Client: My target is an Asp/Glu/hydantoin racemase from Pseudomonas.

Target sequence: MLGIGEAAMHAASMLSVRYSILTSLPRSIHIIERNIHSYGLQRRCANIHAADIPVLELERDPAHYLRLRALGLQILRDDRSECLVMGCAGMSQWAQRLQEDLGVPVVDGVQVALKWVESLVQLRLGSSKSLSYAWPLGKVV

My starting 65-residue minibinder: HRKIADKIFKRHEKRAEKRAKRLEKRLKEDDDEDSPYYLKLFKRMLKNILKEVKREIYDEYENQQ

Backbone model:
Amino acid sequence: MLGIGEAAMHAASMLSVRYSILTSLPRSIHIIERNIHSYGLQRRCANIHAADIPVLELERDPAHYLRLRALGLQILRDDRSECLVMGCAGMSQWAQRLQEDLGVPVVDGVQVALKWVESLVQLRLGSSKSLSYAWPLGKVV
Amino acid sequence: HRKIADKIFKRHEKRAEKRAKRLEKRLKEDDDEDSPYYLKLFKRMLKNILKEVKREIYDEYENQQ
């Protein structure tokens, strides 16, 4: 259904004409590249970068935040991007602070996915009838 | 290292639980006969989101050699 990375990339595409992705480890880059192409969201993605800091280390030692901020500033300048996407759920706690410090939207895909699902439910939008999961038609009324 | 991964995942789980409780209360207040269906849909979608979060956090931690 809706993945957290896909949600983040849709949100970034709505907020900017060009966004960059910052993930934790370099091995994630090719995975994110494969996924973004399968979503069809690569057009507005300028580049995918890795901090080369494991999320567990980011959690253990908050001093690494200064490296994340410095990388974020460099990425935005080099890519000329207007939005940054957090490439890993383990980086979610830094998104708000990075947004404040970088002066551009910083998208946390977990929060976007949660809000999107909540919004769909509040709008009474369920699964499509063409999917294997079927709803009684009474739910629409 | 497992304890740190558990801490990160529990934080996401707690945030998601808070949103679920808030939405559940709102759906019950709507007095809509379809509210139970939409609450069940939300909880299923939330479970899928948390499963993906868990995979991302623990796969980085338990990465094969």

What site does it cover?

Consultant: Its two helices lie across a mostly helical surface, running from target S24, V55 and E59, past A89, along the helix carrying V117 and V121, to the loop at R124. All structures and binding effects here are computed predictions, not measurements.

Client: In round one, binder F42 rests on target V117, E118 and V121, while binder E56 touches target I4 and hydrogen-bonds to the A89 backbone. Is F42I with E56I predicted to be an improvement?

Consultant: No, a large step backward, so the start remains the running best. No reliable pose emerges, which leaves the new contacts and each swap's share unknown.

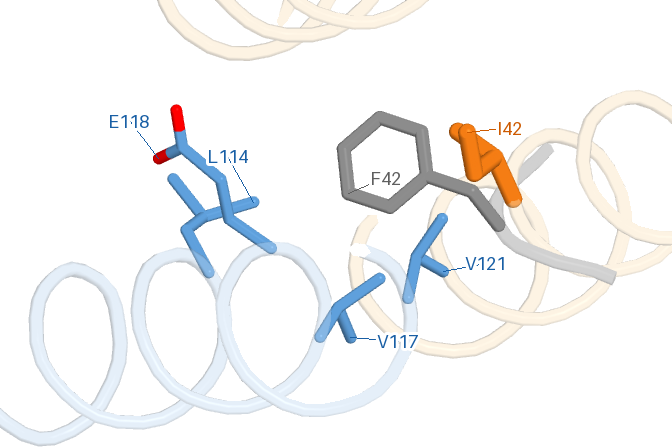
F42I is shown with the old side chain gray, the new one orange, and target L114, V117, E118 and V121 blue. Dashes in these pictures mark polar contacts in a single prediction; the text counts only contacts that most of the models share.

Client: Binder R15 grazes target S92 and Q111, and binder D32 forms a salt bridge with target R124. How do R15E and D32R change affinity?

Consultant: They probably raise it, and both carry forward. E15 grazes target Q111 and L114. R32 puts a like charge beside target R124, but that arginine gains a salt bridge from binder D34 and a hydrogen bond from binder S35. Binder R19 also bonds to target Q111. These indirect gains may outweigh the repulsion.

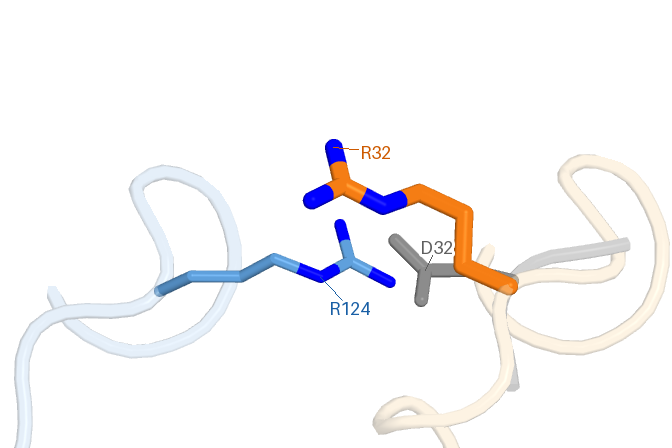
D32R is shown beside target R124.

Client: Binder I57 brushes target G90. Binder E60 hydrogen-bonds to target S24 and the V55 backbone, nestling against L25, P54 and V55. Do I57A and E60H enhance binding?

Consultant: No, predicted binding is diminished. A57 makes no lasting contact, and H60 keeps only target S24 and L25. A poorer fit in this pocket may contribute.

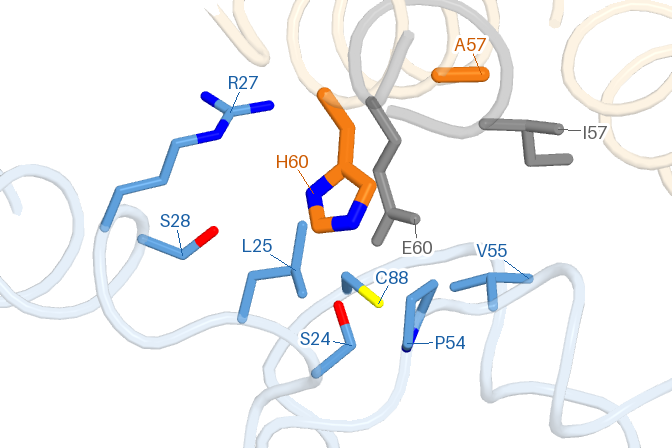
E60H and I57A are shown with target S24, L25, P54 and V55.

Client: Binder S35 hydrogen-bonds to target R124, and E60 occupies that same pocket. Is S35Y with E60W likely to be harmful?

Consultant: Yes, likely harmful. Y35 lets go of the target, while W60 lies against the pocket without either hydrogen bond. Bulk seems a poor substitute for these polar contacts.

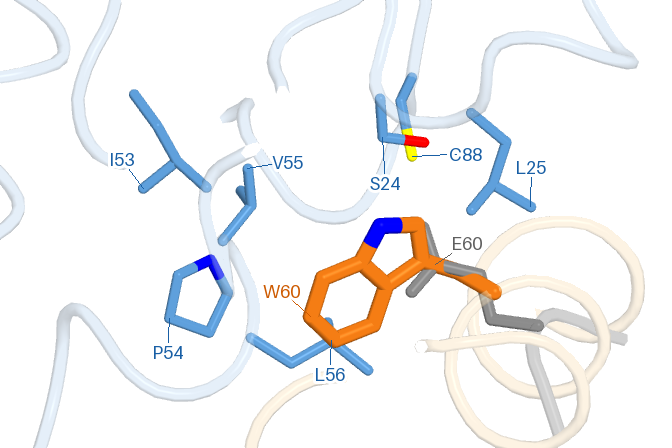
E60W is shown among target S24, L25, P54 and V55.

Client: Binder H1 skims target L56, and binder L23 leans on target V121 and Q122. Should H1D with L23M improve on the running best?

Consultant: Yes, a predicted improvement, and both swaps stay. D1 meets target L56 and forms a salt bridge with target R60, while M23 adds target E118. Charge pairing, methionine's flexible reach or both may help.

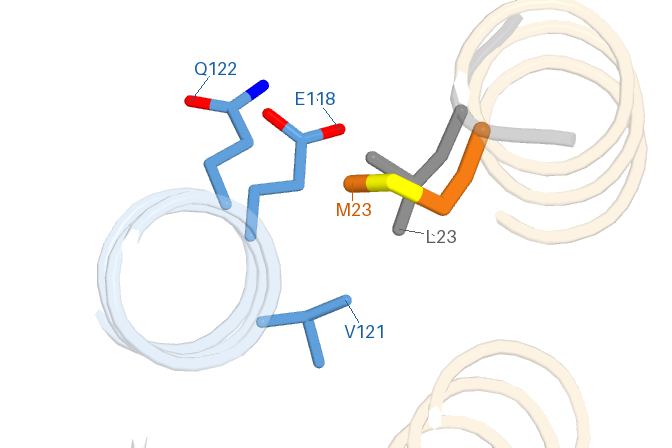
L23M is shown against target E118, V121 and Q122.

Client: Binder D1 now holds target L56 and R60, and binder I8 touches target E59. What do D1W and I8E do to affinity?

Consultant: They probably lower it sharply. W1 loses its hold, E8 sits close to the negative target E59, and binder K7 loses its salt bridge there. Repulsion and broken charge pairs are plausible causes.

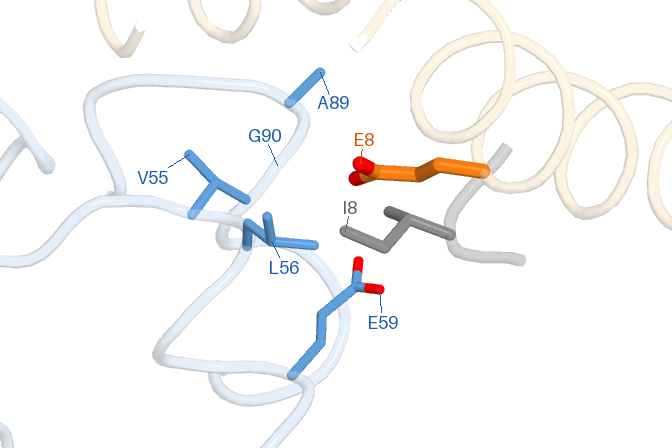
I8E is shown near target L56, E59 and G90.

Client: Binder E52 touches target G3 and I4, bonding to the latter's backbone, and E60 has its two pocket hydrogen bonds. Is binding enhanced by E52L with E60Y?

Consultant: No, it is expected to weaken. Y60 keeps both bonds, but L52 only brushes target L2, G3 and I4. Leucine's side chain cannot hydrogen-bond, which may explain the loss, though tyrosine could contribute.

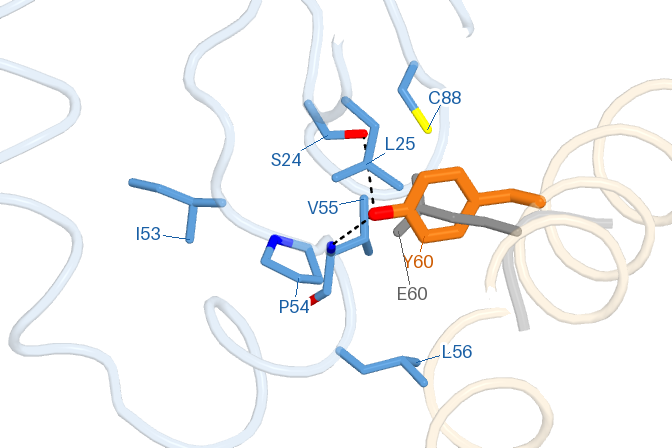
E60Y is shown with target S24, L25, P54 and V55.

Client: Binder L27 grazes target V121 and R124, and binder Y37 rests on target K129. Are L27M and Y37H likely to hurt?

Consultant: No, likely neutral, so the running best stands. M27 settles closer on the same partners, and H37 shifts to target S128 and L131. These edge contacts may matter little.

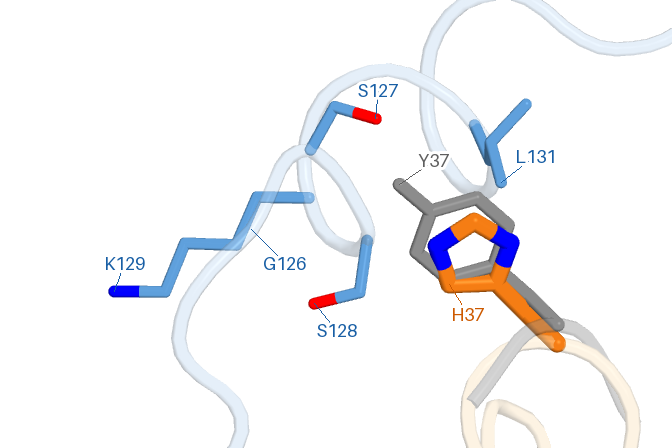
Y37H is shown by target S128, K129 and L131.

Client: Binder Y38 lies against target R124 and bonds to its backbone, while binder F42 covers target V117, E118 and V121. Is Y38K with F42L a predicted improvement?

Consultant: No, a major setback. Both new residues touch only target V121, and binder D30 loses its salt bridge to target R124. The aromatic rings probably supply a breadth of contact that these replacements lack.

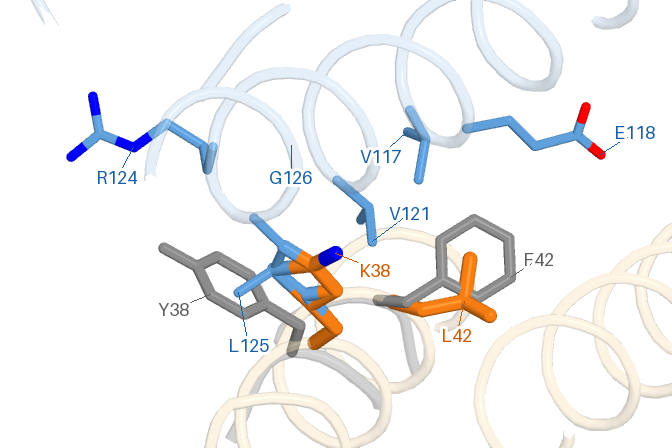
Y38K and F42L are shown with target V117, E118, V121 and R124.

Client: Binder R26 contacts target Q122, and binder N63 contacts target R27. How do R26Y and N63Q affect affinity?

Consultant: They probably raise it, giving a new running best. Y26 keeps target Q122, and Q63 disengages. Binder D30 gains a backbone hydrogen bond to target R124, and binder Y38 meets target V121, so this end may seat better.

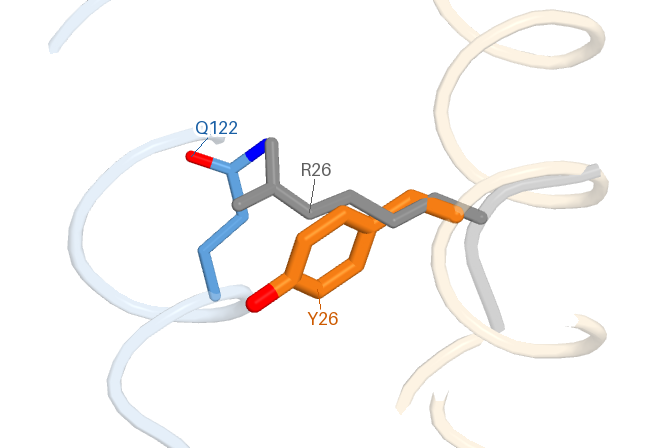
R26Y is shown next to target Q122.

Client: Binder R19 bonds to target Q111, touches L114 and pairs with E118, close to the like-charged K115. Binder D34 pairs with target R124. Do R19L and D34W strengthen binding?

Consultant: No, modelled binding falls. L19 keeps only target L114, and W34 has no stable partner. Losing both salt bridges is the likely cost.

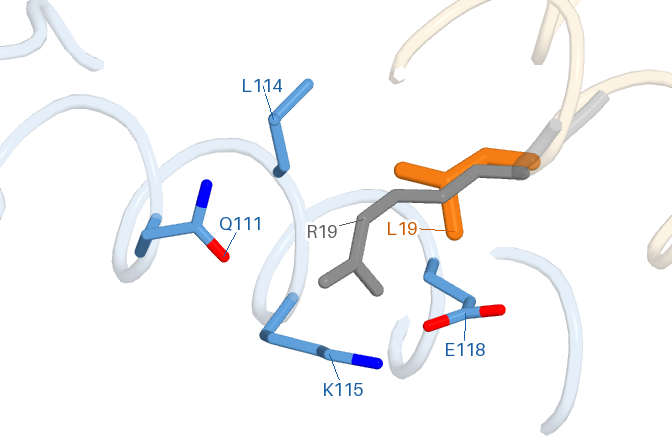
R19L is shown with target Q111, L114, K115 and E118.

Client: Binder K7 pairs with target E59, and binder F42 covers target V117, E118 and V121. Is K7R with F42Y likely to do harm?

Consultant: No, likely neutral, and neither is kept. R7 preserves the salt bridge and Y42 the ring's contacts, presumably because each retains the original chemistry.

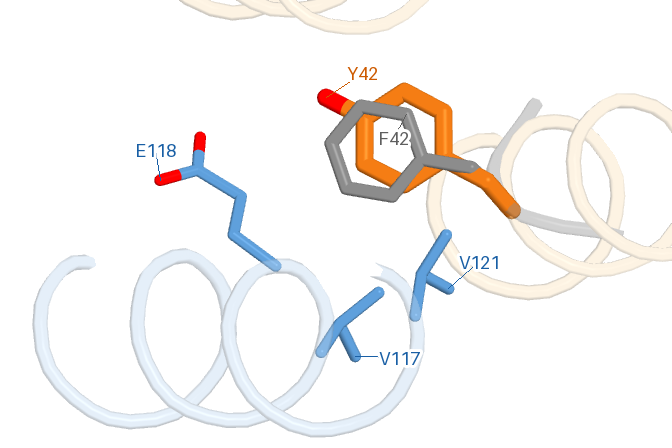
F42Y is shown against target V117, E118 and V121.

Client: Binder K18 has no regular partner, while K7 still pairs with target E59. Is K7R with K18R predicted to beat the running best?

Consultant: No, roughly equal, so nothing changes. R7 keeps the bridge and R18 stays free, suggesting that either positive side chain serves.

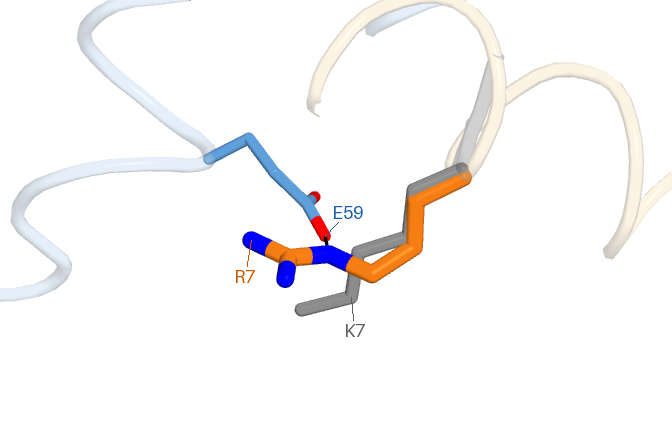
K7R is shown beside target E59.

Client: Binder E52 bonds to the target I4 backbone, and E60 to target S24 and the V55 backbone. How do E52N and E60A change affinity?

Consultant: They probably lower it. N52 merely skims target L2, G3 and I4, and A60 loses the pocket. Both seem too short to reach the old hydrogen-bond partners.

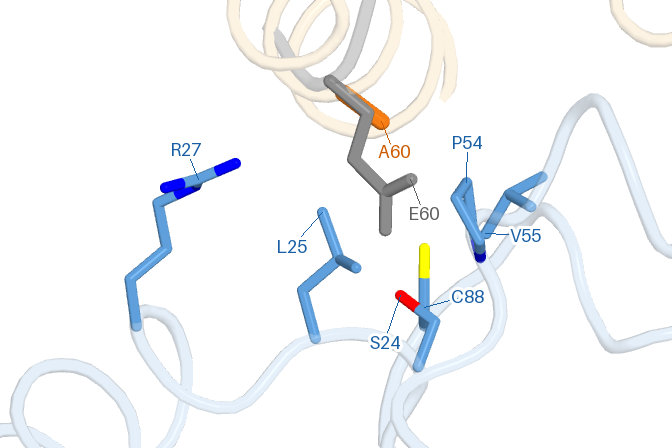
E60A is shown with target S24, L25 and V55.

Client: Binder M45 touches target V117, and binder N48 touches target M1. Is binding enhanced by M45F with N48Q?

Consultant: No, it is predicted to be essentially unaltered, and the pair is dropped. F45 adds target M1 and V121, and Q48 keeps its partner. Extra contact here apparently buys little.

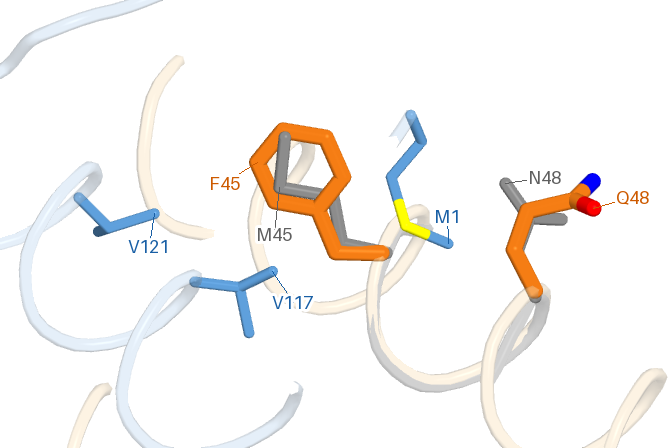
M45F and N48Q are shown with target M1, V117 and V121.

Client: Binder M23 spans target E118, V121 and Q122, and binder Q64 brushes target R27. Are M23Y and Q64E likely to be harmful?

Consultant: Yes, likely harmful. Y23 bonds to the target V121 backbone but leaves E118, while E64 meets target P54. Binder Y26 loses target Q122, so the rigid ring at 23 may disturb its neighbors.

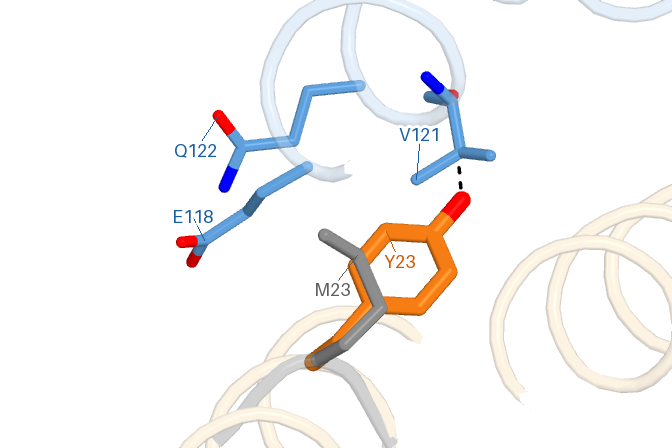
M23Y is shown against target E118, V121 and Q122.

Client: Binder D34 pairs with target R124, and E60 bonds to target S24 and V55. Would D34A with E60R be an improvement?

Consultant: No, a predicted step backward. Neither new residue holds the target, and the pose shifts, bringing binder Y61 onto target I31. Losing polar anchors at both ends probably accounts for it.

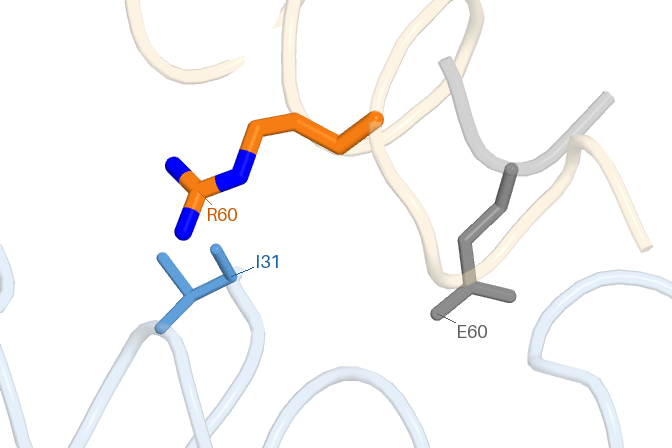
E60R is shown with target I31, the old binder laid onto the new pose.

Client: Binder Y37 now grazes target S127, and binder M45 rests on target V117. What do Y37N and M45N do to affinity?

Consultant: They probably leave it unchanged, and the running best stays. N37 makes no lasting contact, while N45 still reaches target V117. Both positions appear tolerant.

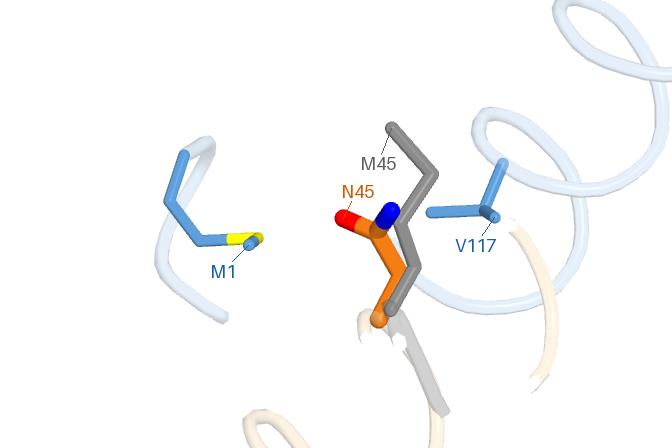
M45N is shown near target M1 and V117.

Client: Binder E56 touches target A89 and bonds to its backbone, and binder D59 skims target R27. Do E56T and D59N enhance binding?

Consultant: No, computed binding is diminished. T56 touches target A89 without the hydrogen bond, and N59 loses contact. Threonine may be too short to make that bond.

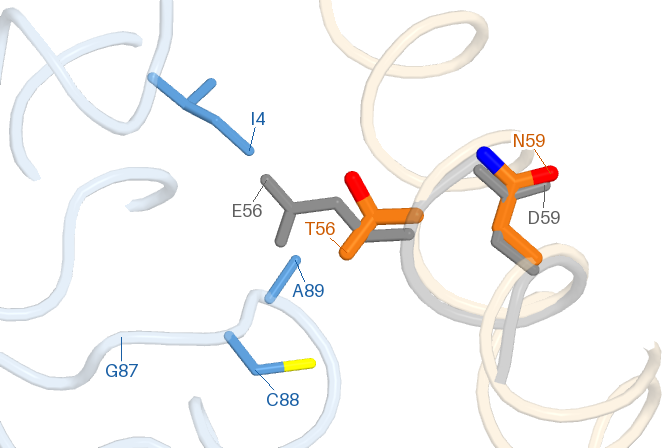
E56T and D59N are shown with target I4, G87, C88 and A89.

Client: Which design comes out best overall?

Consultant: The one carrying H1D, R15E, L23M, R26Y, D32R and N63Q. It is predicted to be far better than the start, with a confidently modelled interface.

Its sequence: DRKIADKIFKRHEKEAEKRAKRMEKYLKEDDREDSPYYLKLFKRMLKNILKEVKREIYDEYEQQQ

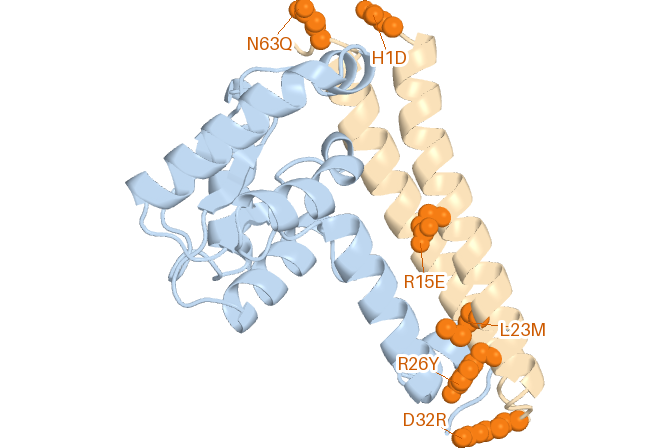
The whole complex is shown with the target pale blue, the binder pale orange, and side chains that differ from the start as orange spheres.

Client: What does this target want from a binder?

Consultant: The swaps come in pairs, so preferences at single positions are inferences. The predictions favor aromatic rings at binder 38 and 42, over the target surface from V117 to R124, with phenylalanine or tyrosine at 42. Nearby, they favor flexible methionine at binder 23 and tyrosine at 26.

They also favor glutamates at binder 52, 56 and 60, long enough to hydrogen-bond to the target backbone at I4, A89 and V55. Charge pairs complete the interface: lysine or arginine at binder 7 for target E59, arginine at binder 19 for target E118, and aspartates at binder 30 and 34 for target R124. Binder 37 and 45 accept varied side chains.

The predictions argue against an acid at binder 8, branched aliphatic residues at 42, tyrosine at 23, and trading the hydrogen-bonding or salt-bridging residues for hydrophobic or shorter ones.